The target is a bacterial protein with a ferritin-like domain, and the sequence here may cover only one domain. Its site is a helical surface where hydrophobic side chains lie among charged ones, many of them acidic.

Target sequence: DMKESLETASVKEAEGNETAEQMVQSVYDDFTVIAEELKNGMDLADEVGDETTGDMLLAIHQNIEKHNWMLKAYLG

Starting antibody Fv: VH: EVQLVQSGGGLVKPGGSLRLSCAASGITSRYYAMSWVRQAPGKGLEWVSVIWGRGTTYYADSVKGRFTISRDNSKNTLYLQMNSLRAEDTAVYYCARLKGLGPFGSAFLYWGQGTLVTVSS VL: DIQMTQSPSSLSASVGDRVTITCRASQSIIFALNWYQQKPGKAPKLLIYAADTLESGVPSRFSGSGSETEFTLTISSLHPDDFATYYCQQFYDPSSATFGQGTKVEIK

Predicted complex (target, then binder):
């Protein structure tokens, strides 16, 4: 009946929104871990004098930070 | 364990020059943005300059053309060359290393203890 | 340049009080707002970054909120160690950072 259909749709809509927020939070957390590993890699590149690798890692890290800023805005 | 050790301050006459130094230990500063922030006696904090990890520099309008930020990665050391000093440049100067590597949400995480610069006749 | 205005300039409070400091930006900085604590003769200490994220080692009685142009630092229950001057700061524009004028929190 109509009432059960509306209640079912409402539950599915809520679950969908929660899943999207959970996915965004998961990506944000993963990017945070990746950013830390990139910092460690840059430290190693500096120790061995590999400026090219260090510069590449820095560029990737800056892109990760940019994306995390956007994800944080979504998460509110 | 992480330290930013500052040196190079002192008393100087108007029109004079000084170079401030900030040596980092316990962390690499190679890829991180570094900044100078000053505080005149009894006043608030004023940002002075930044050098980003890929070498781009920016300056506050009040010091543009007179101050130069630079770094020597082999010594893990940040510098501020201050020329044409004026009385209003009198302040404690802090160096700081930023928390993030990119521009978004950048905060000053590690701070030196400060170096007094006095510009007086 | 982005101007940062803090309110109040100073306040008097007792241990245990809830303290609220506000910071307003002259244009939107999304959440690029940081809070610092400074005690006399010492360098500033980072408390909050990205408007609401507590820096490691900072007591949980400190919290930040806000976005766009209006931001708040809250100390839920003031401790003796919290009497200090507090600054907000933006670095949204990578070419220019700006601090608020500071808020001095004094013992009543």

Binder residues are marked HC (heavy chain) or LC (light chain), and unmarked residues belong to the target. Numbering runs sequentially along each chain. All structures and binding outcomes here are computed predictions, untested by experiment. Each mutant is built on and compared with the incumbent, the best design so far.

## Mutant 1

Problem: What does HC Arg54Leu do in CDR-H2?

Solution: The mutant is predicted to bind more tightly and becomes the incumbent. Arginine forms a salt bridge with Asp55 and touches Leu58, whereas leucine lies against Asp55, Leu58 and Ala59. Better hydrophobic contact may outweigh losing both the bridge and a backbone hydrogen bond from HC Leu101 to Glu65.

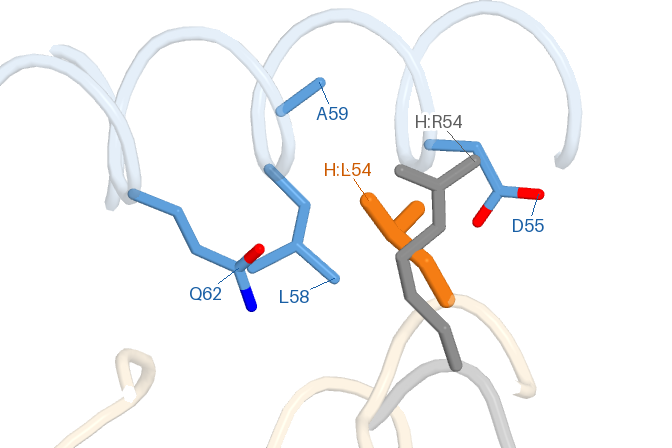
HC Arg54Leu, with the old side chain gray, the new one orange, and target Asp55, Leu58 and Ala59 blue. Here and below, any dashes link polar atoms that lie close in one sampled model; the discussion ignores those that don't recur across predictions.

## Mutant 2

Problem: How does HC Leu101Pro fare in CDR-H3?

Solution: It is predicted to bind more weakly, so leucine stays. Proline keeps Leu58 and His61 but gives up Lys39, Met42 and the backbone hydrogen bond to Gln62, while CDR-H1 contacts rearrange. Its short, rigid ring probably cannot span this patch.

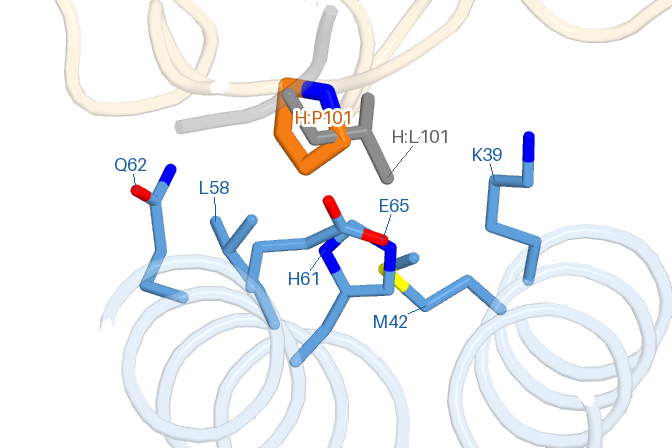
HC Leu101Pro beside Lys39, Met42, Leu58, His61 and Gln62.

## Mutant 3

Problem: What follows from HC Tyr31Leu + LC Ala32Pro, in each chain's first CDR?

Solution: By the model, this mutant is less likely to bind, and it is dropped. HC Leu31 retains Met42 and Leu58 but lacks tyrosine's contacts with Asp46 and Gly54 and its hydrogen bond to the Met42 backbone. LC position 32 touches Trp69 either way. The missing aromatic ring is a plausible cause, though neither mutation is tested alone.

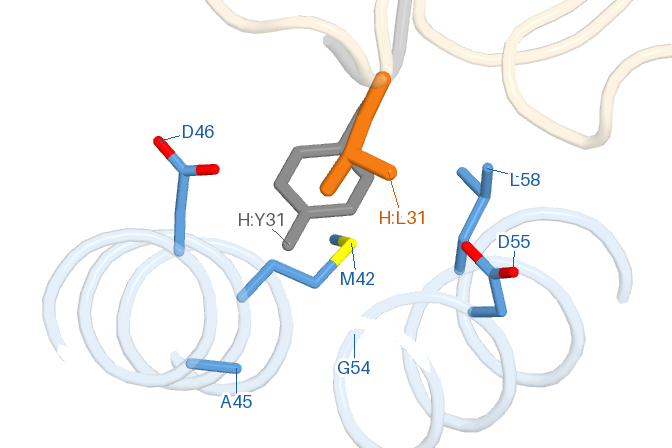
HC Tyr31Leu with Met42, Asp46, Gly54 and Leu58.

## Mutant 4

Problem: What does the added hydroxyl of HC Phe104Tyr do in CDR-H3?

Solution: Predicted binding is about the same, and phenylalanine stays. Both rings rest on Lys66 and Trp69, and the hydroxyl finds no new partner.

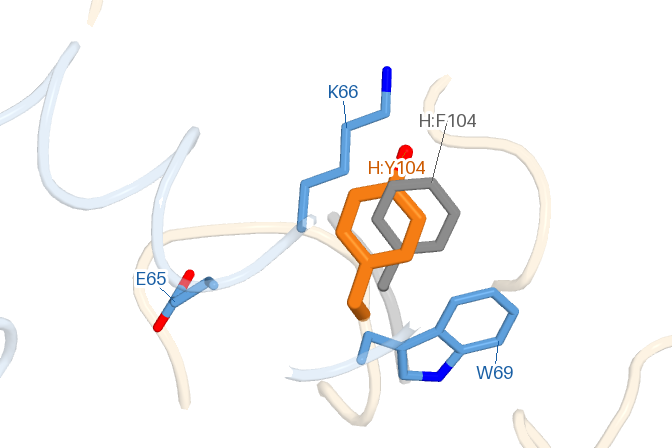
HC Phe104Tyr near Glu65, Lys66 and Trp69.

## Mutant 5

Problem: How does HC Arg30Met + HC Gly102Tyr + LC Phe31Tyr + LC Thr53Ser compare?

Solution: The combination is predicted to bind more weakly and is set aside. In CDR-H1, methionine forfeits arginine's salt bridge to Asp55 and only grazes Asp46 and Glu51. HC Leu54 also loses Asp55 and Ala59. These losses may outweigh the gains, which include HC Tyr102 meeting Gln62, Glu65 and Lys66, and LC Tyr31 hydrogen bonding to the Trp69 backbone. LC position 53 scarcely reaches Lys72 in either form.

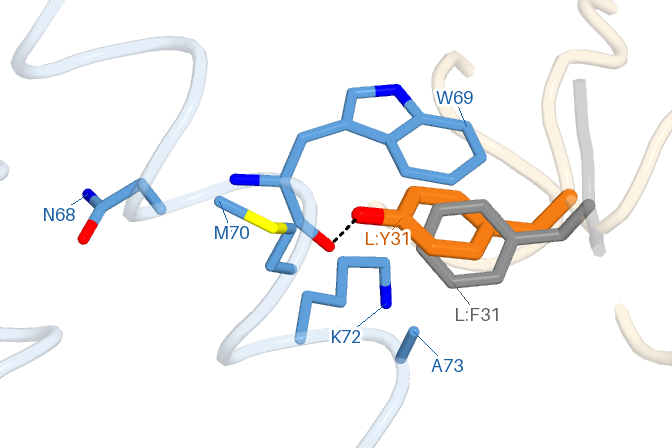
LC Phe31Tyr beside Trp69, Lys72 and Ala73.

## Mutant 6

Problem: What happens with HC Pro103Leu in CDR-H3?

Solution: The model rates it more likely to bind, making it the incumbent. Proline has no stable contact, while leucine reaches Gln62, and LC Ile30 and LC Tyr92 gain contact with Trp69. Removing proline's backbone constraint may also help the loop settle.

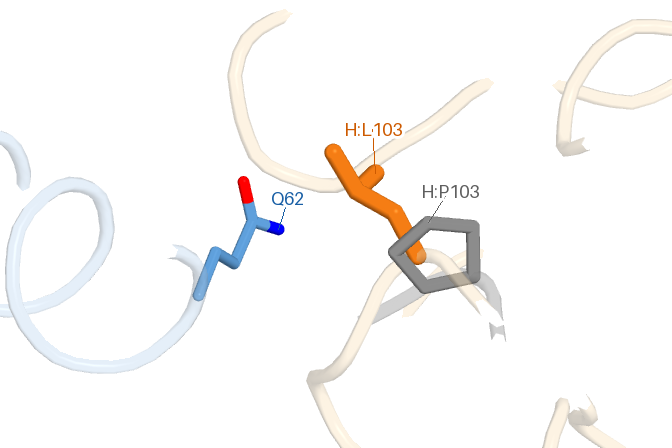
HC Pro103Leu next to Gln62.

## Mutant 7

Problem: What comes of HC Leu54Trp + HC Leu101Trp + HC Gly102Asp + LC Phe31Tyr?

Solution: This mutant is far less likely to bind, by the model, and the incumbent stands. It cannot be placed reliably, so its contacts are unknown. The tryptophans may crowd the surface around Leu58, where both leucines fit, and aspartate may repel Glu65, but no single mutation can be blamed.

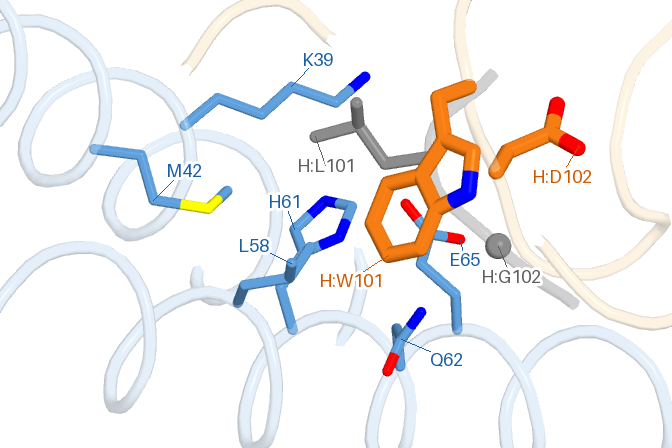
HC Leu101Trp + HC Gly102Asp with Met42, Leu58, His61 and Glu65.

## Mutant 8

Problem: What is the effect of HC Leu54Asp?

Solution: It is predicted to bind far more weakly, and leucine is retained. No dependable binding geometry emerges. Leucine covers Asp55, Leu58 and Ala59, so aspartate would probably face both a like charge and a nonpolar patch.

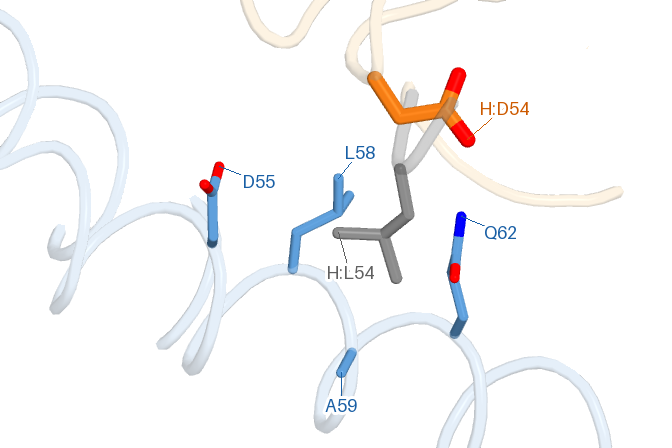
HC Leu54Asp near Asp55, Leu58 and Ala59.

## Mutant 9

Problem: How does CDR-H3 respond to HC Gly100Asp?

Solution: The prediction hardly moves, leaving the incumbent in place. Neither residue makes lasting contact with the target, which may be why the charge is tolerated.

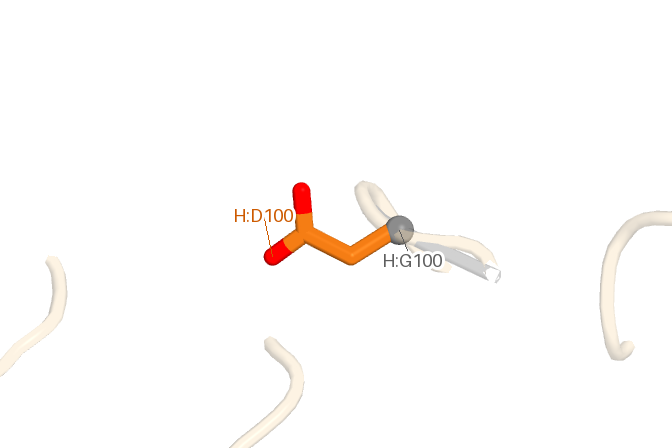
HC Gly100Asp, with no target residue close enough to draw.

## Mutant 10

Problem: What does HC Leu101Pro + HC Gly102Arg do?

Solution: The pair is predicted to bind more weakly and is not kept. Arginine leans on Glu65, which glycine only brushes. Proline holds Lys39, His61 and the backbone bond to Gln62 but loses Met42 and Leu58. Given mutant 2, proline is the likelier cause.

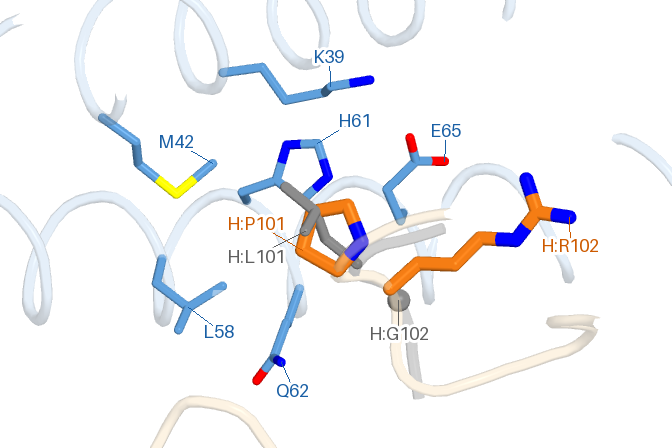
HC Leu101Pro + HC Gly102Arg beside Met42, Leu58, His61 and Glu65.

## Mutant 11

Problem: How does HC Gly100Asp + HC Gly102Arg fare?

Solution: Modelled binding stays about level, so neither mutation is adopted. Aspartate makes no steady contact, while arginine lies against Glu65 and forms a salt bridge. The cost of stripping water from the charges may cancel that attraction.

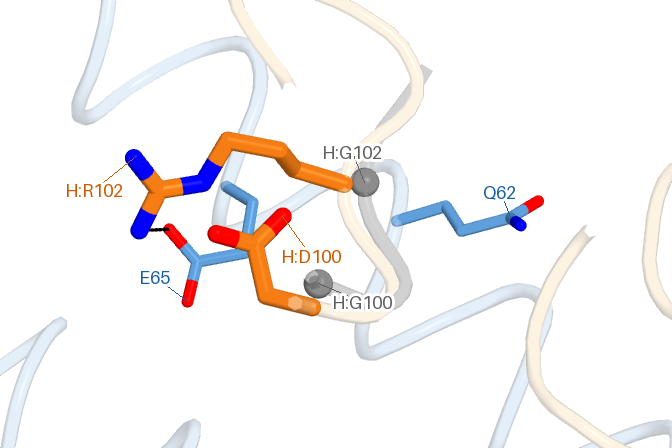
HC Gly100Asp + HC Gly102Arg with Gln62 and Glu65.

## Mutant 12

Problem: What results from HC Ala33Gly + HC Ser106Asn, in CDR-H1 and CDR-H3?

Solution: Predicted to bind more tightly, this mutant becomes the incumbent. Neither position engages the target steadily before or after, and HC Leu101 loses its contact with Leu58. The contacts do not explain the gain.

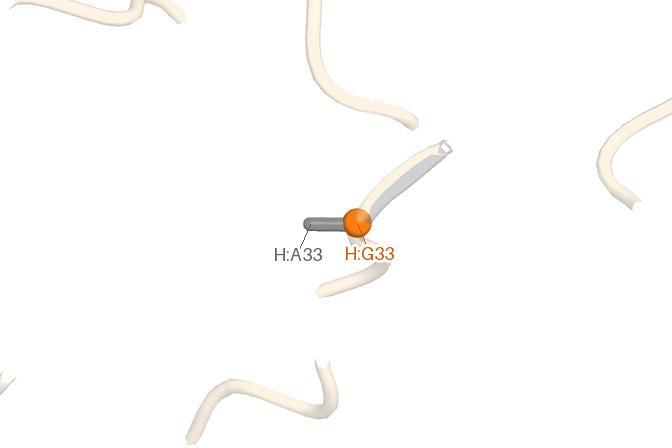
HC Ala33Gly, with no target residue near enough to show.

## Mutant 13

Problem: What does LC Tyr92Trp do in CDR-L3?

Solution: The model finds it about as likely to bind, and tyrosine stays. Tryptophan gives up tyrosine's contact with Trp69, and LC Ile30 loses Trp69 too, while HC Leu101 regains Leu58. These shifts may offset one another.

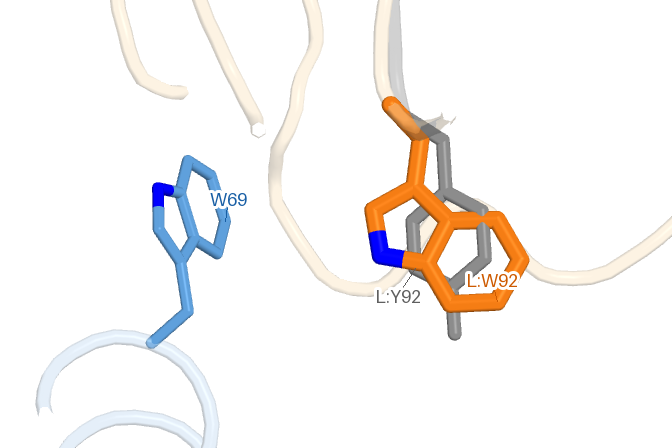
LC Tyr92Trp near Trp69.

## Mutant 14

Problem: How does HC Tyr31Phe + HC Gly100Asp + HC Gly102Arg + HC Leu109Asp compare?

Solution: It is predicted to bind more tightly, and all four mutations carry forward. HC Phe31 keeps Met42, Gly54 and Leu58 and adds Asp46. HC Arg102 rests on Glu65, while neither CDR-H3 aspartate makes stable contact. Elsewhere, HC Arg30 gains a salt bridge to Asp46 and a hydrogen bond to the Glu51 backbone, HC Leu101 recovers Leu58, and HC Phe104 loses Trp69. Two of these mutations are neutral together in mutant 11, which hints at HC Tyr31Phe or HC Leu109Asp, but the background differs and neither is isolated.

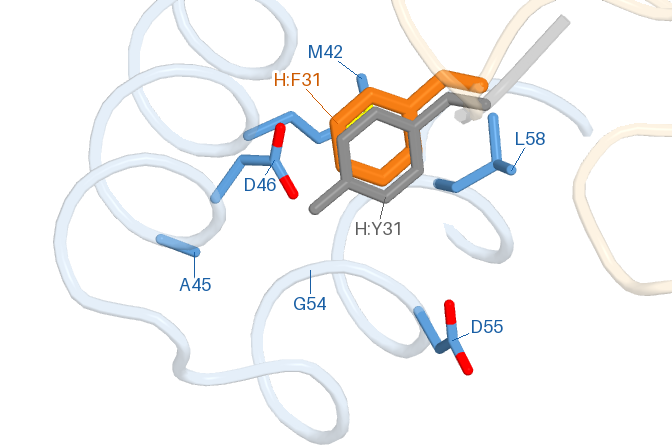
HC Tyr31Phe beside Met42, Asp46, Gly54 and Leu58.

## Mutant 15

Problem: What happens with HC Phe31Tyr + HC Leu54Arg + HC Leu101Pro + HC Arg102Leu?

Solution: By the model it is much less likely to bind, and it is discarded. No trustworthy placement is found. Three of the replaced residues touch Leu58 in the incumbent, and the fourth touches Glu65. HC Arg54 and HC Pro101 each trail leucine in single comparisons, so their costs may compound.

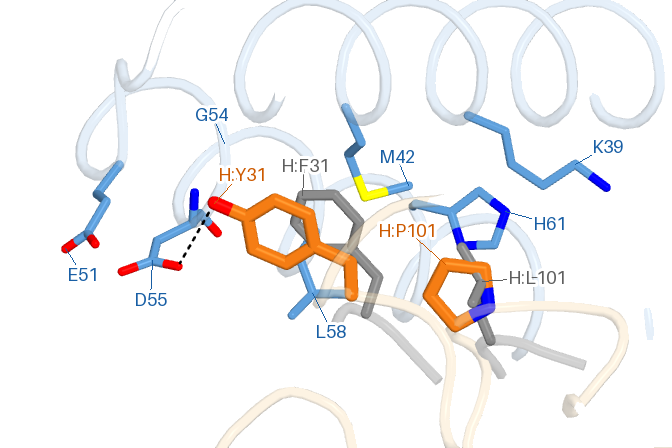
HC Phe31Tyr + HC Leu101Pro with Met42, Gly54, Leu58 and His61.

## Mutant 16

Problem: What does the larger ring of LC Phe31Trp do in CDR-L1?

Solution: Predicted binding is essentially unchanged, and the incumbent remains. Tryptophan keeps Trp69 and Lys72 but loses Ala73, while HC Phe104 and LC Ala32 pick up Trp69. The extra bulk seems only to redistribute contact.

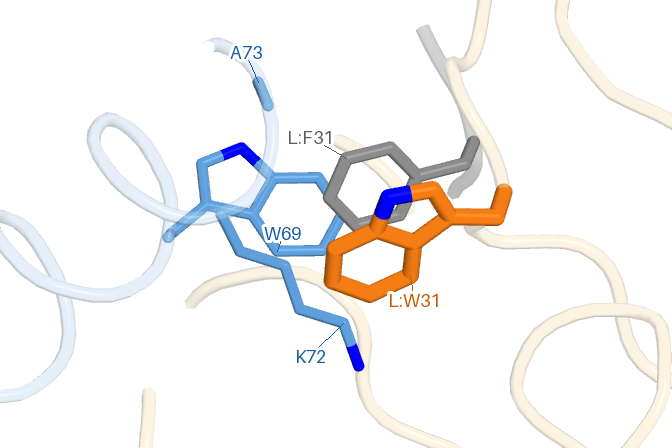
LC Phe31Trp next to Trp69, Lys72 and Ala73.

## Mutant 17

Problem: What is the effect of HC Gly105Ser in CDR-H3?

Solution: It is predicted to bind about as tightly, so glycine stays. Serine rests on Trp69, which glycine only skims, and HC Phe104 regains that ring. More contact here apparently adds little.

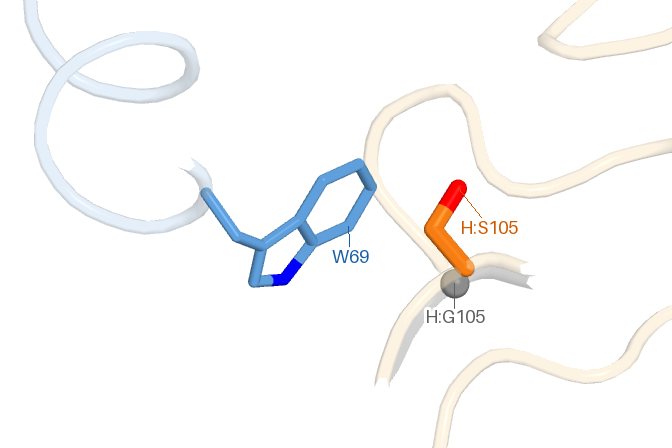
HC Gly105Ser beside Trp69.

## What this target wants

The best design is mutant 14, which is predicted to bind far more tightly than the start and has a confidently modelled interface. It carries HC Tyr31Phe + HC Ala33Gly + HC Arg54Leu + HC Gly100Asp + HC Gly102Arg + HC Pro103Leu + HC Ser106Asn + HC Leu109Asp, with the LC unchanged.

Final sequence: VH: EVQLVQSGGGLVKPGGSLRLSCAASGITSRFYGMSWVRQAPGKGLEWVSVIWGLGTTYYADSVKGRFTISRDNSKNTLYLQMNSLRAEDTAVYYCARLKDLRLFGNAFDYWGQGTLVTVSS VL: DIQMTQSPSSLSASVGDRVTITCRASQSIIFALNWYQQKPGKAPKLLIYAADTLESGVPSRFSGSGSETEFTLTISSLHPDDFATYYCQQFYDPSSATFGQGTKVEIK

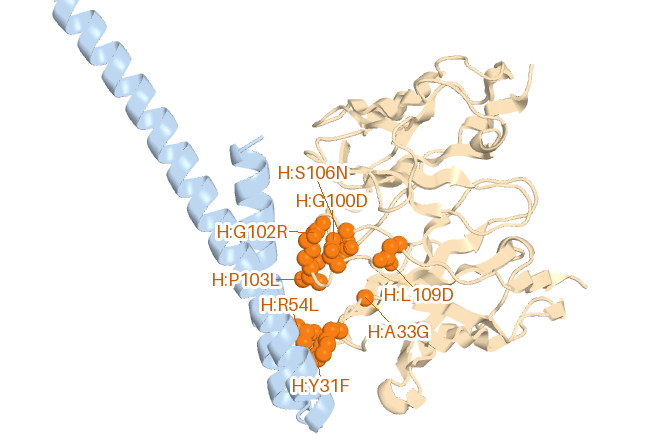
The final complex, with the target pale blue, the binder pale orange and side chains that differ from the start as orange spheres.

The predictions favor nonpolar cover for the patch around Met42 and Leu58, supplied by an aromatic ring at HC position 31 and leucines at HC positions 54 and 101. They also favor leucine over proline at HC position 103, against Gln62. At the acidic rim, HC Arg30 bridges Asp46 and Asp55, and HC Arg102 meets Glu65, though the latter shows no benefit of its own. HC Phe104 covers Lys66, while LC Ile30, LC Phe31 and LC Tyr92 surround Trp69, where larger rings bring no predicted gain.

The model disfavors charge at HC position 54, especially aspartate, and proline at HC position 101. Replacing both of those leucines with tryptophan, or removing HC Arg30, also looks risky, although that evidence comes only from combined mutations.